# Nanobody swaps against an ArsR family regulator

The target is an ArsR family transcriptional regulator from Mesorhizobium.

Target sequence: MVDDLDRRILTALQKNNRLSFAELAELVGSSAASCMRRVNKLRLDGVIVADISLVDPKALGKSLTVVVTVELDRERLDLVDDFKRAMRAAKEITQCYMVTGDADFVLIVAVEDVEAFDVFVKTKLYTNPNIRKFKSMIALDRVKFEPRVTV

Starting nanobody, numbered sequentially: QVQLQESGGGLVQAGGSLRLSCAASGTTLSSYDMGWYRQAPGKEREFVATIDVRGTTNYADSVKGRFTISRDNAKNTVYLQMNSLKPEDTAVYYCAVFPTLDSDFFDYEIYWGQGTQVTVSS

Here is the predicted structure of the unmutated complex.
Amino acid sequence: MVDDLDRRILTALQKNNRLSFAELAELVGSSAASCMRRVNKLRLDGVIVADISLVDPKALGKSLTVVVTVELDRERLDLVDDFKRAMRAAKEITQCYMVTGDADFVLIVAVEDVEAFDVFVKTKLYTNPNIRKFKSMIALDRVKFEPRVTV
Amino acid sequence: QVQLQESGGGLVQAGGSLRLSCAASGTTLSSYDMGWYRQAPGKEREFVATIDVRGTTNYADSVKGRFTISRDNAKNTVYLQMNSLKPEDTAVYYCAVFPTLDSDFFDYEIYWGQGTQVTVSS
Repeated sequence: MVDDLDRRILTALQKNNRLSFAELAELVGSSAASCMRRVNKLRLDGVIVADISLVDPKALGKSLTVVVTVELDRERLDLVDDFKRAMRAAKEITQCYMVTGDADFVLIVAVEDVEAFDVFVKTKLYTNPNIRKFKSMIALDRVKFEPRVTV
Repeated sequence: QVQLQESGGGLVQAGGSLRLSCAASGTTLSSYDMGWYRQAPGKEREFVATIDVRGTTNYADSVKGRFTISRDNAKNTVYLQMNSLKPEDTAVYYCAVFPTLDSDFFDYEIYWGQGTQVTVSS
């Protein structure tokens, strides 16, 4: 059960997770004790799933983002869970969605350059026997990247 | 379109050897990466080996040291030399063709052959 104060807390924390409870309380119009209890409950209930830092991929030499669509062999849908496990294990993949439409999956791949992407293809896609077709699209500009949910 | 035909399968006794061939029509294989895959009865299809346009190879652990993938660009053919065969190698073997970054970076359609049966008796 998420009430209006919880919603304000979540909005603030999605913008800055380094706020003290005193700072959070000032922003949302409550007390530090109330914010602490509510944040702890939101974490316990799984509403706040993780606390992480967002890192600029370019600062780590990961200058290339590639969007990959994958079509699987639809006569072998029994192999979908094996495909999901392989995709979860690949460190180059930052996001993976099972989708509707002509493709079955969309991958977001972060690597340093085109040569590294070629290595990813050969080691992670060629070795998966259930793939019938894939397409790659190099991201030219990251126009918006906000891992936030409007509350 | 690209069509692939495997050949060279058959019945062989354990410890024996076979060489599989994959010939293509509708394309020149020298511009593509190639692979071999297999599917045993009642099992999932599995990766066996790949070879890229530069000749770099990759093998499944279960076949390393026994199988060798190679290509002959003059004959537009890729091969799988299978030595020291075991009953566990019994499967339908498929070749596959992958677009490379040099040929079609943005539209990777994988082309599969029809398969050739390999049976290894004990």

All structures and binding changes here come from computer predictions, not measurements.

## 1. R54N

Q: The starting binder has no reliable pose, so its contacts are unknown. What does R54N in CDR2 do?

A: Predicted binding is unchanged. Asn54 makes no consistent contact with the target, and the start remains the running best.

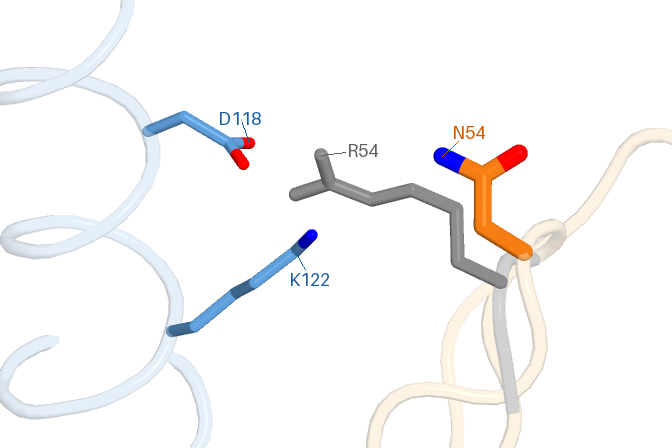
R54N with target Asp118 and Lys122, showing the old side chain in gray, the new in orange and target residues in blue. In every panel, a dashed line is a polar contact in that particular model; the discussion ignores those that don't recur across predictions.

## 2. R54F, F98L

Q: How does the start respond to R54F in CDR2 with F98L in CDR3?

A: Predicted affinity falls. The pose stays uncertain, leaving no contacts to explain why, and both swaps are dropped.

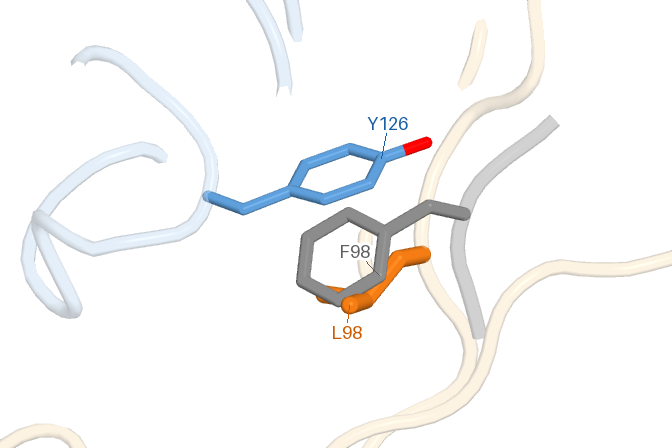
F98L with target Tyr126.

## 3. D52E, F98K, I110L

Q: What about D52E in CDR2, with F98K and I110L in CDR3?

A: Predicted binding is reduced, again without a trustworthy pose. The start stays.

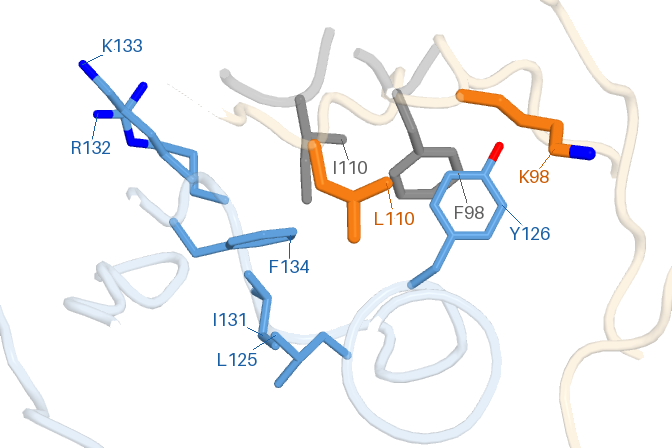
I110L and F98K with target Leu125, Tyr126 and Ile131 to Phe134.

## 4. L101I, Y108H

Q: In CDR3, L101I moves a side-chain branch and Y108H shrinks a ring. What follows?

A: Predicted binding is improved, giving a new running best with a defined pose. Ile101 rests against Val114 and Asp118 of a target helix. On a target strand, His108 pairs backbones with Phe134, packs against Phe134 and Lys135, and hydrogen-bonds to Ser136. Either swap, or both, could be responsible.

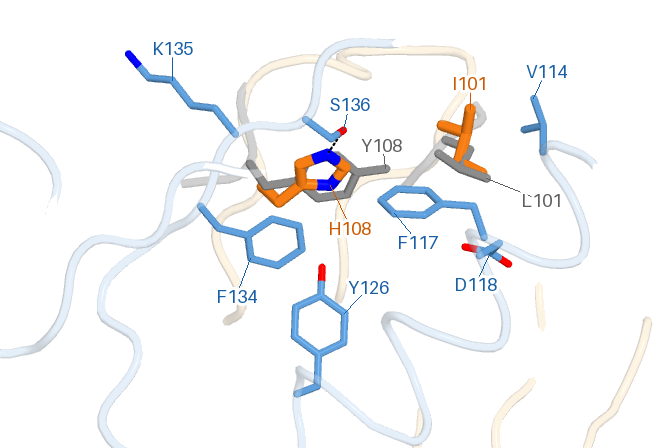
Y108H and L101I with target Val114, Asp118 and Phe134 to Ser136.

## 5. D33E, I101E, F105L

Q: In CDR1, Asp33 salt-bridges target Lys122, close to Asp118. In CDR3, Ile101 touches target Val114 and Asp118, and Phe105 touches Phe117, Ser136 and Ile138. How do D33E, I101E and F105L fare?

A: Predicted affinity falls sharply, the pose becomes uncertain, and the candidate is discarded. Glu101 may be repelled by Asp118, and leucine may fill the phenylalanine's space poorly, but the effects cannot be separated.

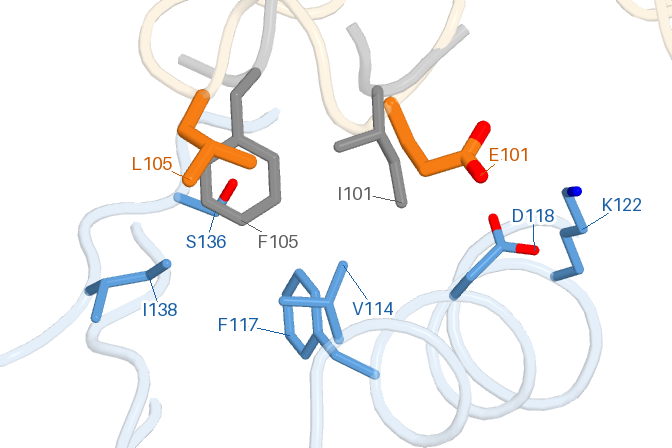
F105L and I101E with target Val114, Phe117, Asp118, Ser136 and Ile138.

## 6. I101L, D107P

Q: Ile101 lies on the target helix, while Asp107, also in CDR3, salt-bridges target Lys135. What comes of I101L with D107P?

A: Predicted binding is reduced and no reliable pose remains, so neither is kept. Proline removes the charge and constrains the backbone, though the return to leucine may also matter.

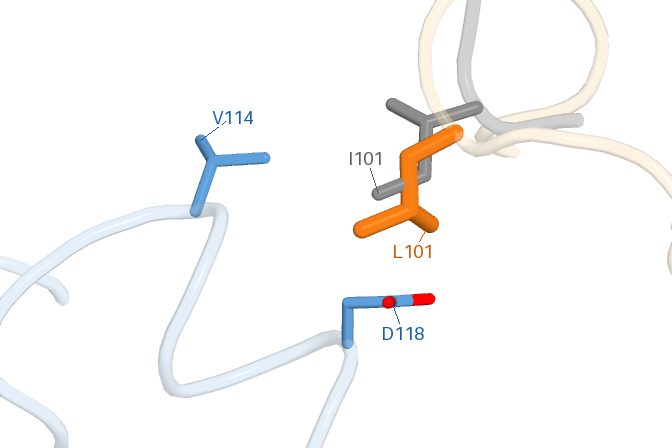
I101L with target Val114 and Asp118.

## 7. F105Y, H108K

Q: Phe105 covers target Phe117, Ser136 and Ile138, and His108 lies along Phe134 to Ser136. What do F105Y and H108K do?

A: Predicted binding is unchanged, and the running best stands. Tyr105 shifts to target Met137, while Ile101 gains Phe117. Lys108 loses the Ser136 bond but keeps the Phe134 backbone pairing, which may matter more than the side chain.

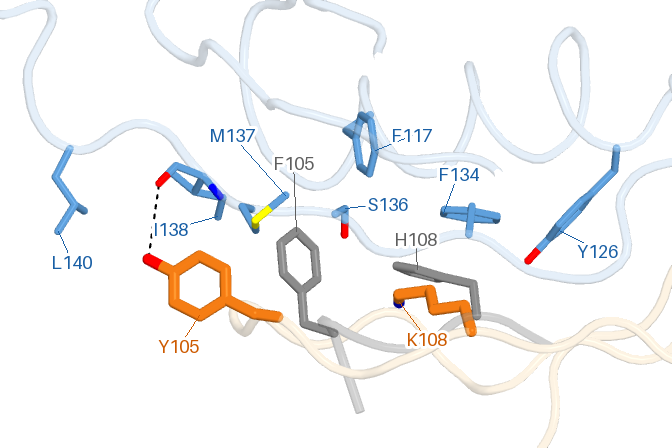
H108K and F105Y with target Phe117, Phe134 and Ser136 to Ile138.

## 8. N58L

Q: Asn58 in CDR2 only grazes target Val119 and Thr123. What is the effect of N58L?

A: Predicted affinity rises, and Leu58 joins the running best. It packs against Val119, a nonpolar surface that probably suits leucine better than a polar amide. Ile101 also picks up target Phe117.

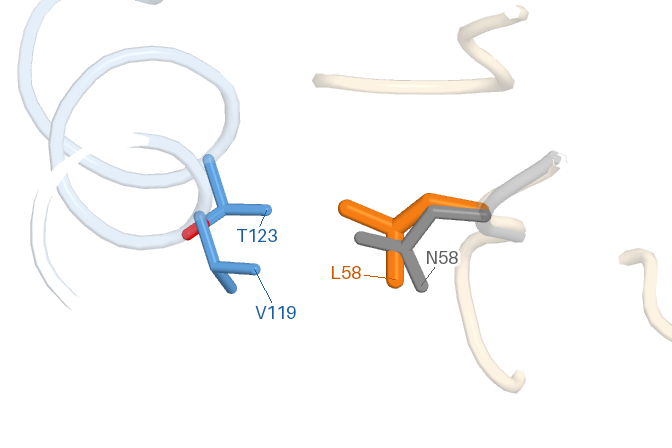
N58L with target Val119 and Thr123.

## 9. T50E, D104W, H108S

Q: Thr50 in CDR2 touches target Lys122. In CDR3, Asp104 brushes target Ile138 and His108 follows the strand. What happens with T50E, D104W and H108S?

A: Predicted binding is greatly reduced, and all three are dropped. Glu50 salt-bridges Lys122 but sits near the like-charged Asp118. Trp104 spreads across target residues including Phe117, Tyr126 and Phe134, while Ser108 keeps only Phe134. The binder shifts, and its Asp33 stops packing on Lys122. The new contacts may come at the cost of a better overall fit.

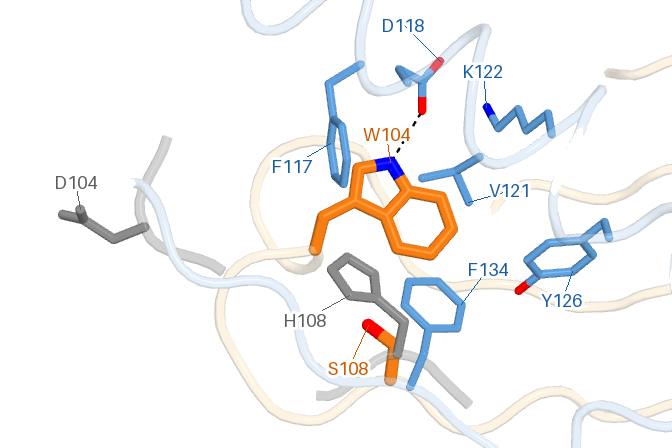
D104W and H108S with target Phe117, Asp118, Lys122, Tyr126 and Phe134, the old binder laid onto the new pose.

## 10. D107I

Q: Asp107 now rests against target Lys135. How does D107I alone fare?

A: Predicted affinity falls, so Asp107 stays. Isoleucine hardly reaches target Phe134 and Lys135, and an acid is probably the better partner for that lysine.

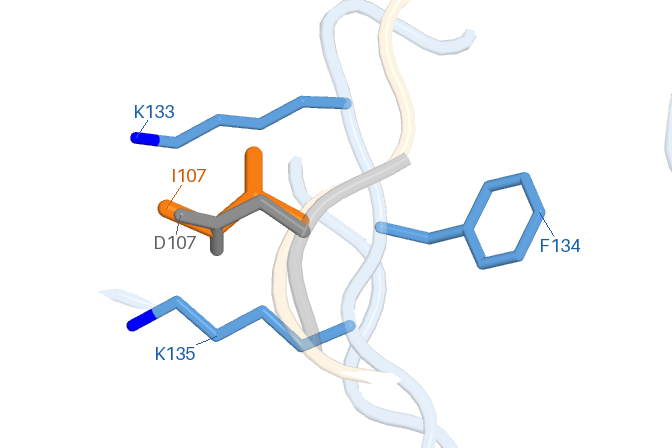
D107I with target Lys133, Phe134 and Lys135.

## 11. F106Y

Q: Phe106 in CDR3 forms a backbone hydrogen bond with target Ser136. What does adding a hydroxyl through F106Y do?

A: Predicted binding is improved, and the swap is carried forward. Tyr106 keeps the bond and packs against target Lys135 and Met137, while Ile101 regains Val114. The hydroxyl shows no bond of its own, so closer packing is the likelier cause.

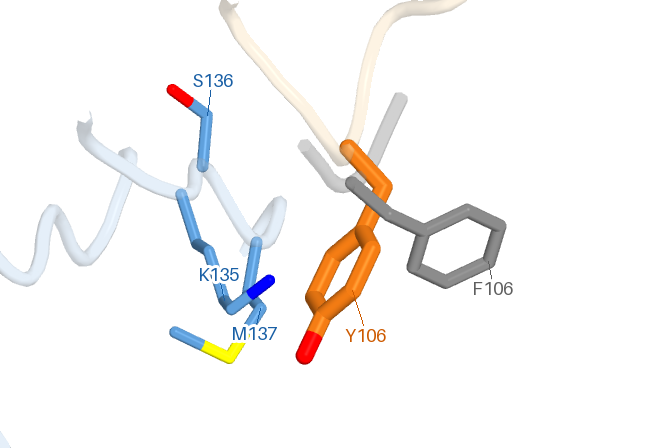
F106Y with target Lys135, Ser136 and Met137.

## 12. L58I, Y106V

Q: Leu58 sits on target Val119, and Tyr106 spans Lys135 to Met137. What results from L58I with Y106V?

A: Predicted binding is reduced, so the running best holds. Ile58 still meets Val119, but Val106 only skims the strand and loses the Ser136 backbone bond. Ile101 and His108 also lose some packing. Removing the ring is the likelier cause, though it is not tested alone.

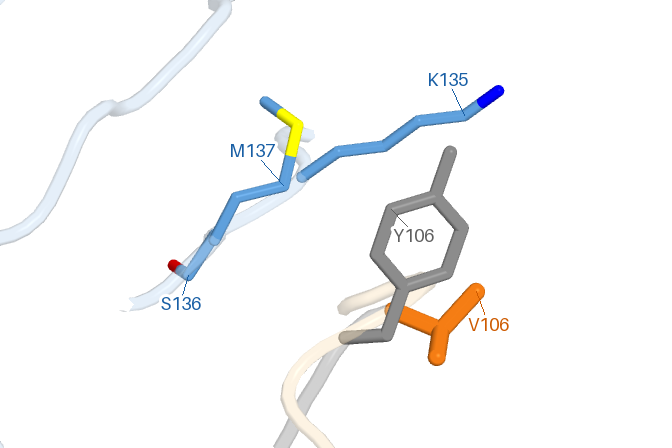
Y106V with target Lys135, Ser136 and Met137.

## 13. E109R

Q: Glu109 in CDR3 has no lasting target contact. Does reversing its charge with E109R matter?

A: Predicted binding is unchanged, and Glu109 stays. Arg109 lies near the positive target residues Arg132 and Lys133, and His108 stops packing on Ser136. The contacts do not explain why this costs so little.

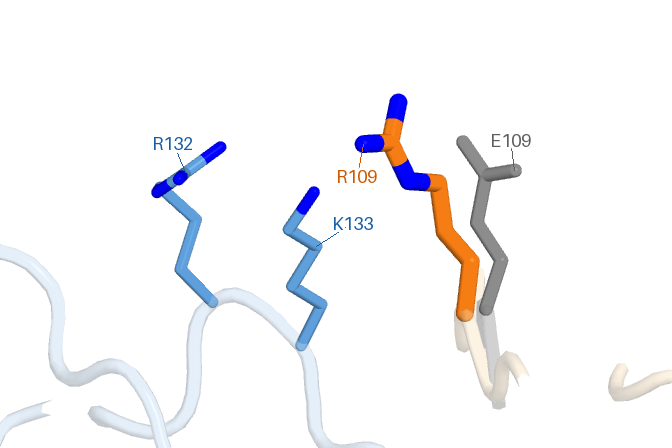
E109R with target Arg132 and Lys133.

## 14. F98Y

Q: Phe98 in CDR3 packs against target Lys122 and Tyr126. What does F98Y change?

A: Predicted affinity holds steady, and Phe98 is retained. Tyrosine touches the same two residues, suggesting that the ring does the work.

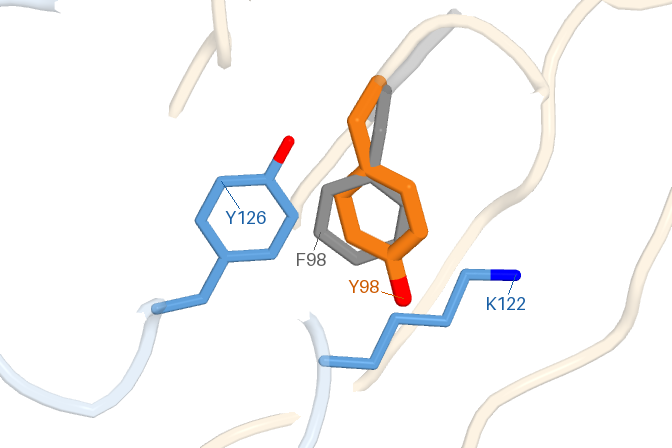
F98Y with target Lys122 and Tyr126.

## 15. T56R, T100S, I110P

Q: Thr56 in CDR2 and Thr100 in CDR3 make no regular target contact, while Ile110 in CDR3 touches target Tyr126. How do T56R, T100S and I110P fare?

A: Predicted affinity rises, and all three are kept. Arg56 salt-bridges target Glu115, Ser100 remains out of contact, and Pro110 still meets Tyr126. Binder Glu109 now salt-bridges target Arg132 and packs on Lys133. The charge pairs may help, and proline may steady the loop, but no swap can be credited alone.

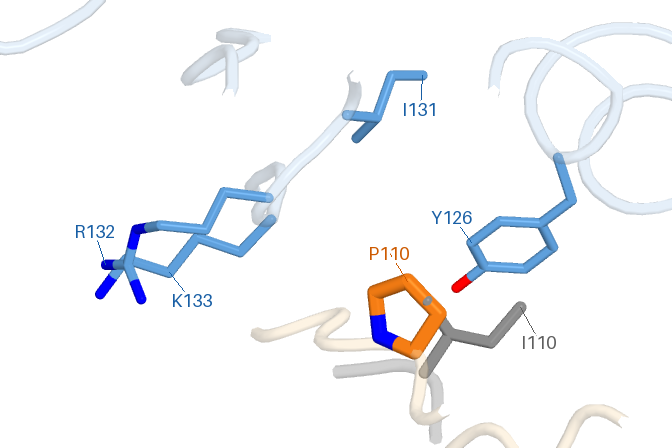
I110P with target Tyr126, Ile131, Arg132 and Lys133.

## What the target wants

Candidate 15 is the best overall, with a confidently modelled interface and far better predicted binding than the start.

Final sequence: QVQLQESGGGLVQAGGSLRLSCAASGTTLSSYDMGWYRQAPGKEREFVATIDVRGRTLYADSVKGRFTISRDNAKNTVYLQMNSLKPEDTAVYYCAVFPSIDSDFYDHEPYWGQGTQVTVSS

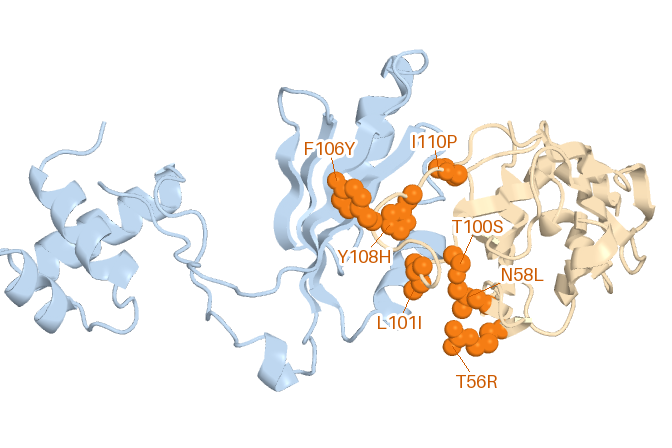
The final complex, with the target pale blue, the binder pale orange and side chains that differ from the start as orange spheres.

The predictions favor a CDR3 that pairs backbones with the target strand, through binder Tyr106 to Ser136 and His108 to Phe134. Tyrosine is the preferred side chain among those tried at 106, and an acid suits 107, facing target Lys135.

Nonpolar binder residues cover the helix and its surroundings: Leu58 on Val119, Ile101 on Val114, Phe105 on Phe117 and Ile138, and a ring at 98 on Lys122 and Tyr126. Framework residues Tyr37, Arg45 and Phe47 add contacts between target Lys122 and Pro129. Binder Asp33, Arg56 and Glu109 pair with target Lys122, Glu115 and Arg132, although position 109 tolerates charge reversal.

The predictions argue against replacing binder Asp107 with a nonpolar residue. Less certainly, since these swaps come in groups, they disfavor a small side chain at 106, a bulky one at 104, and extra acids near target Asp118.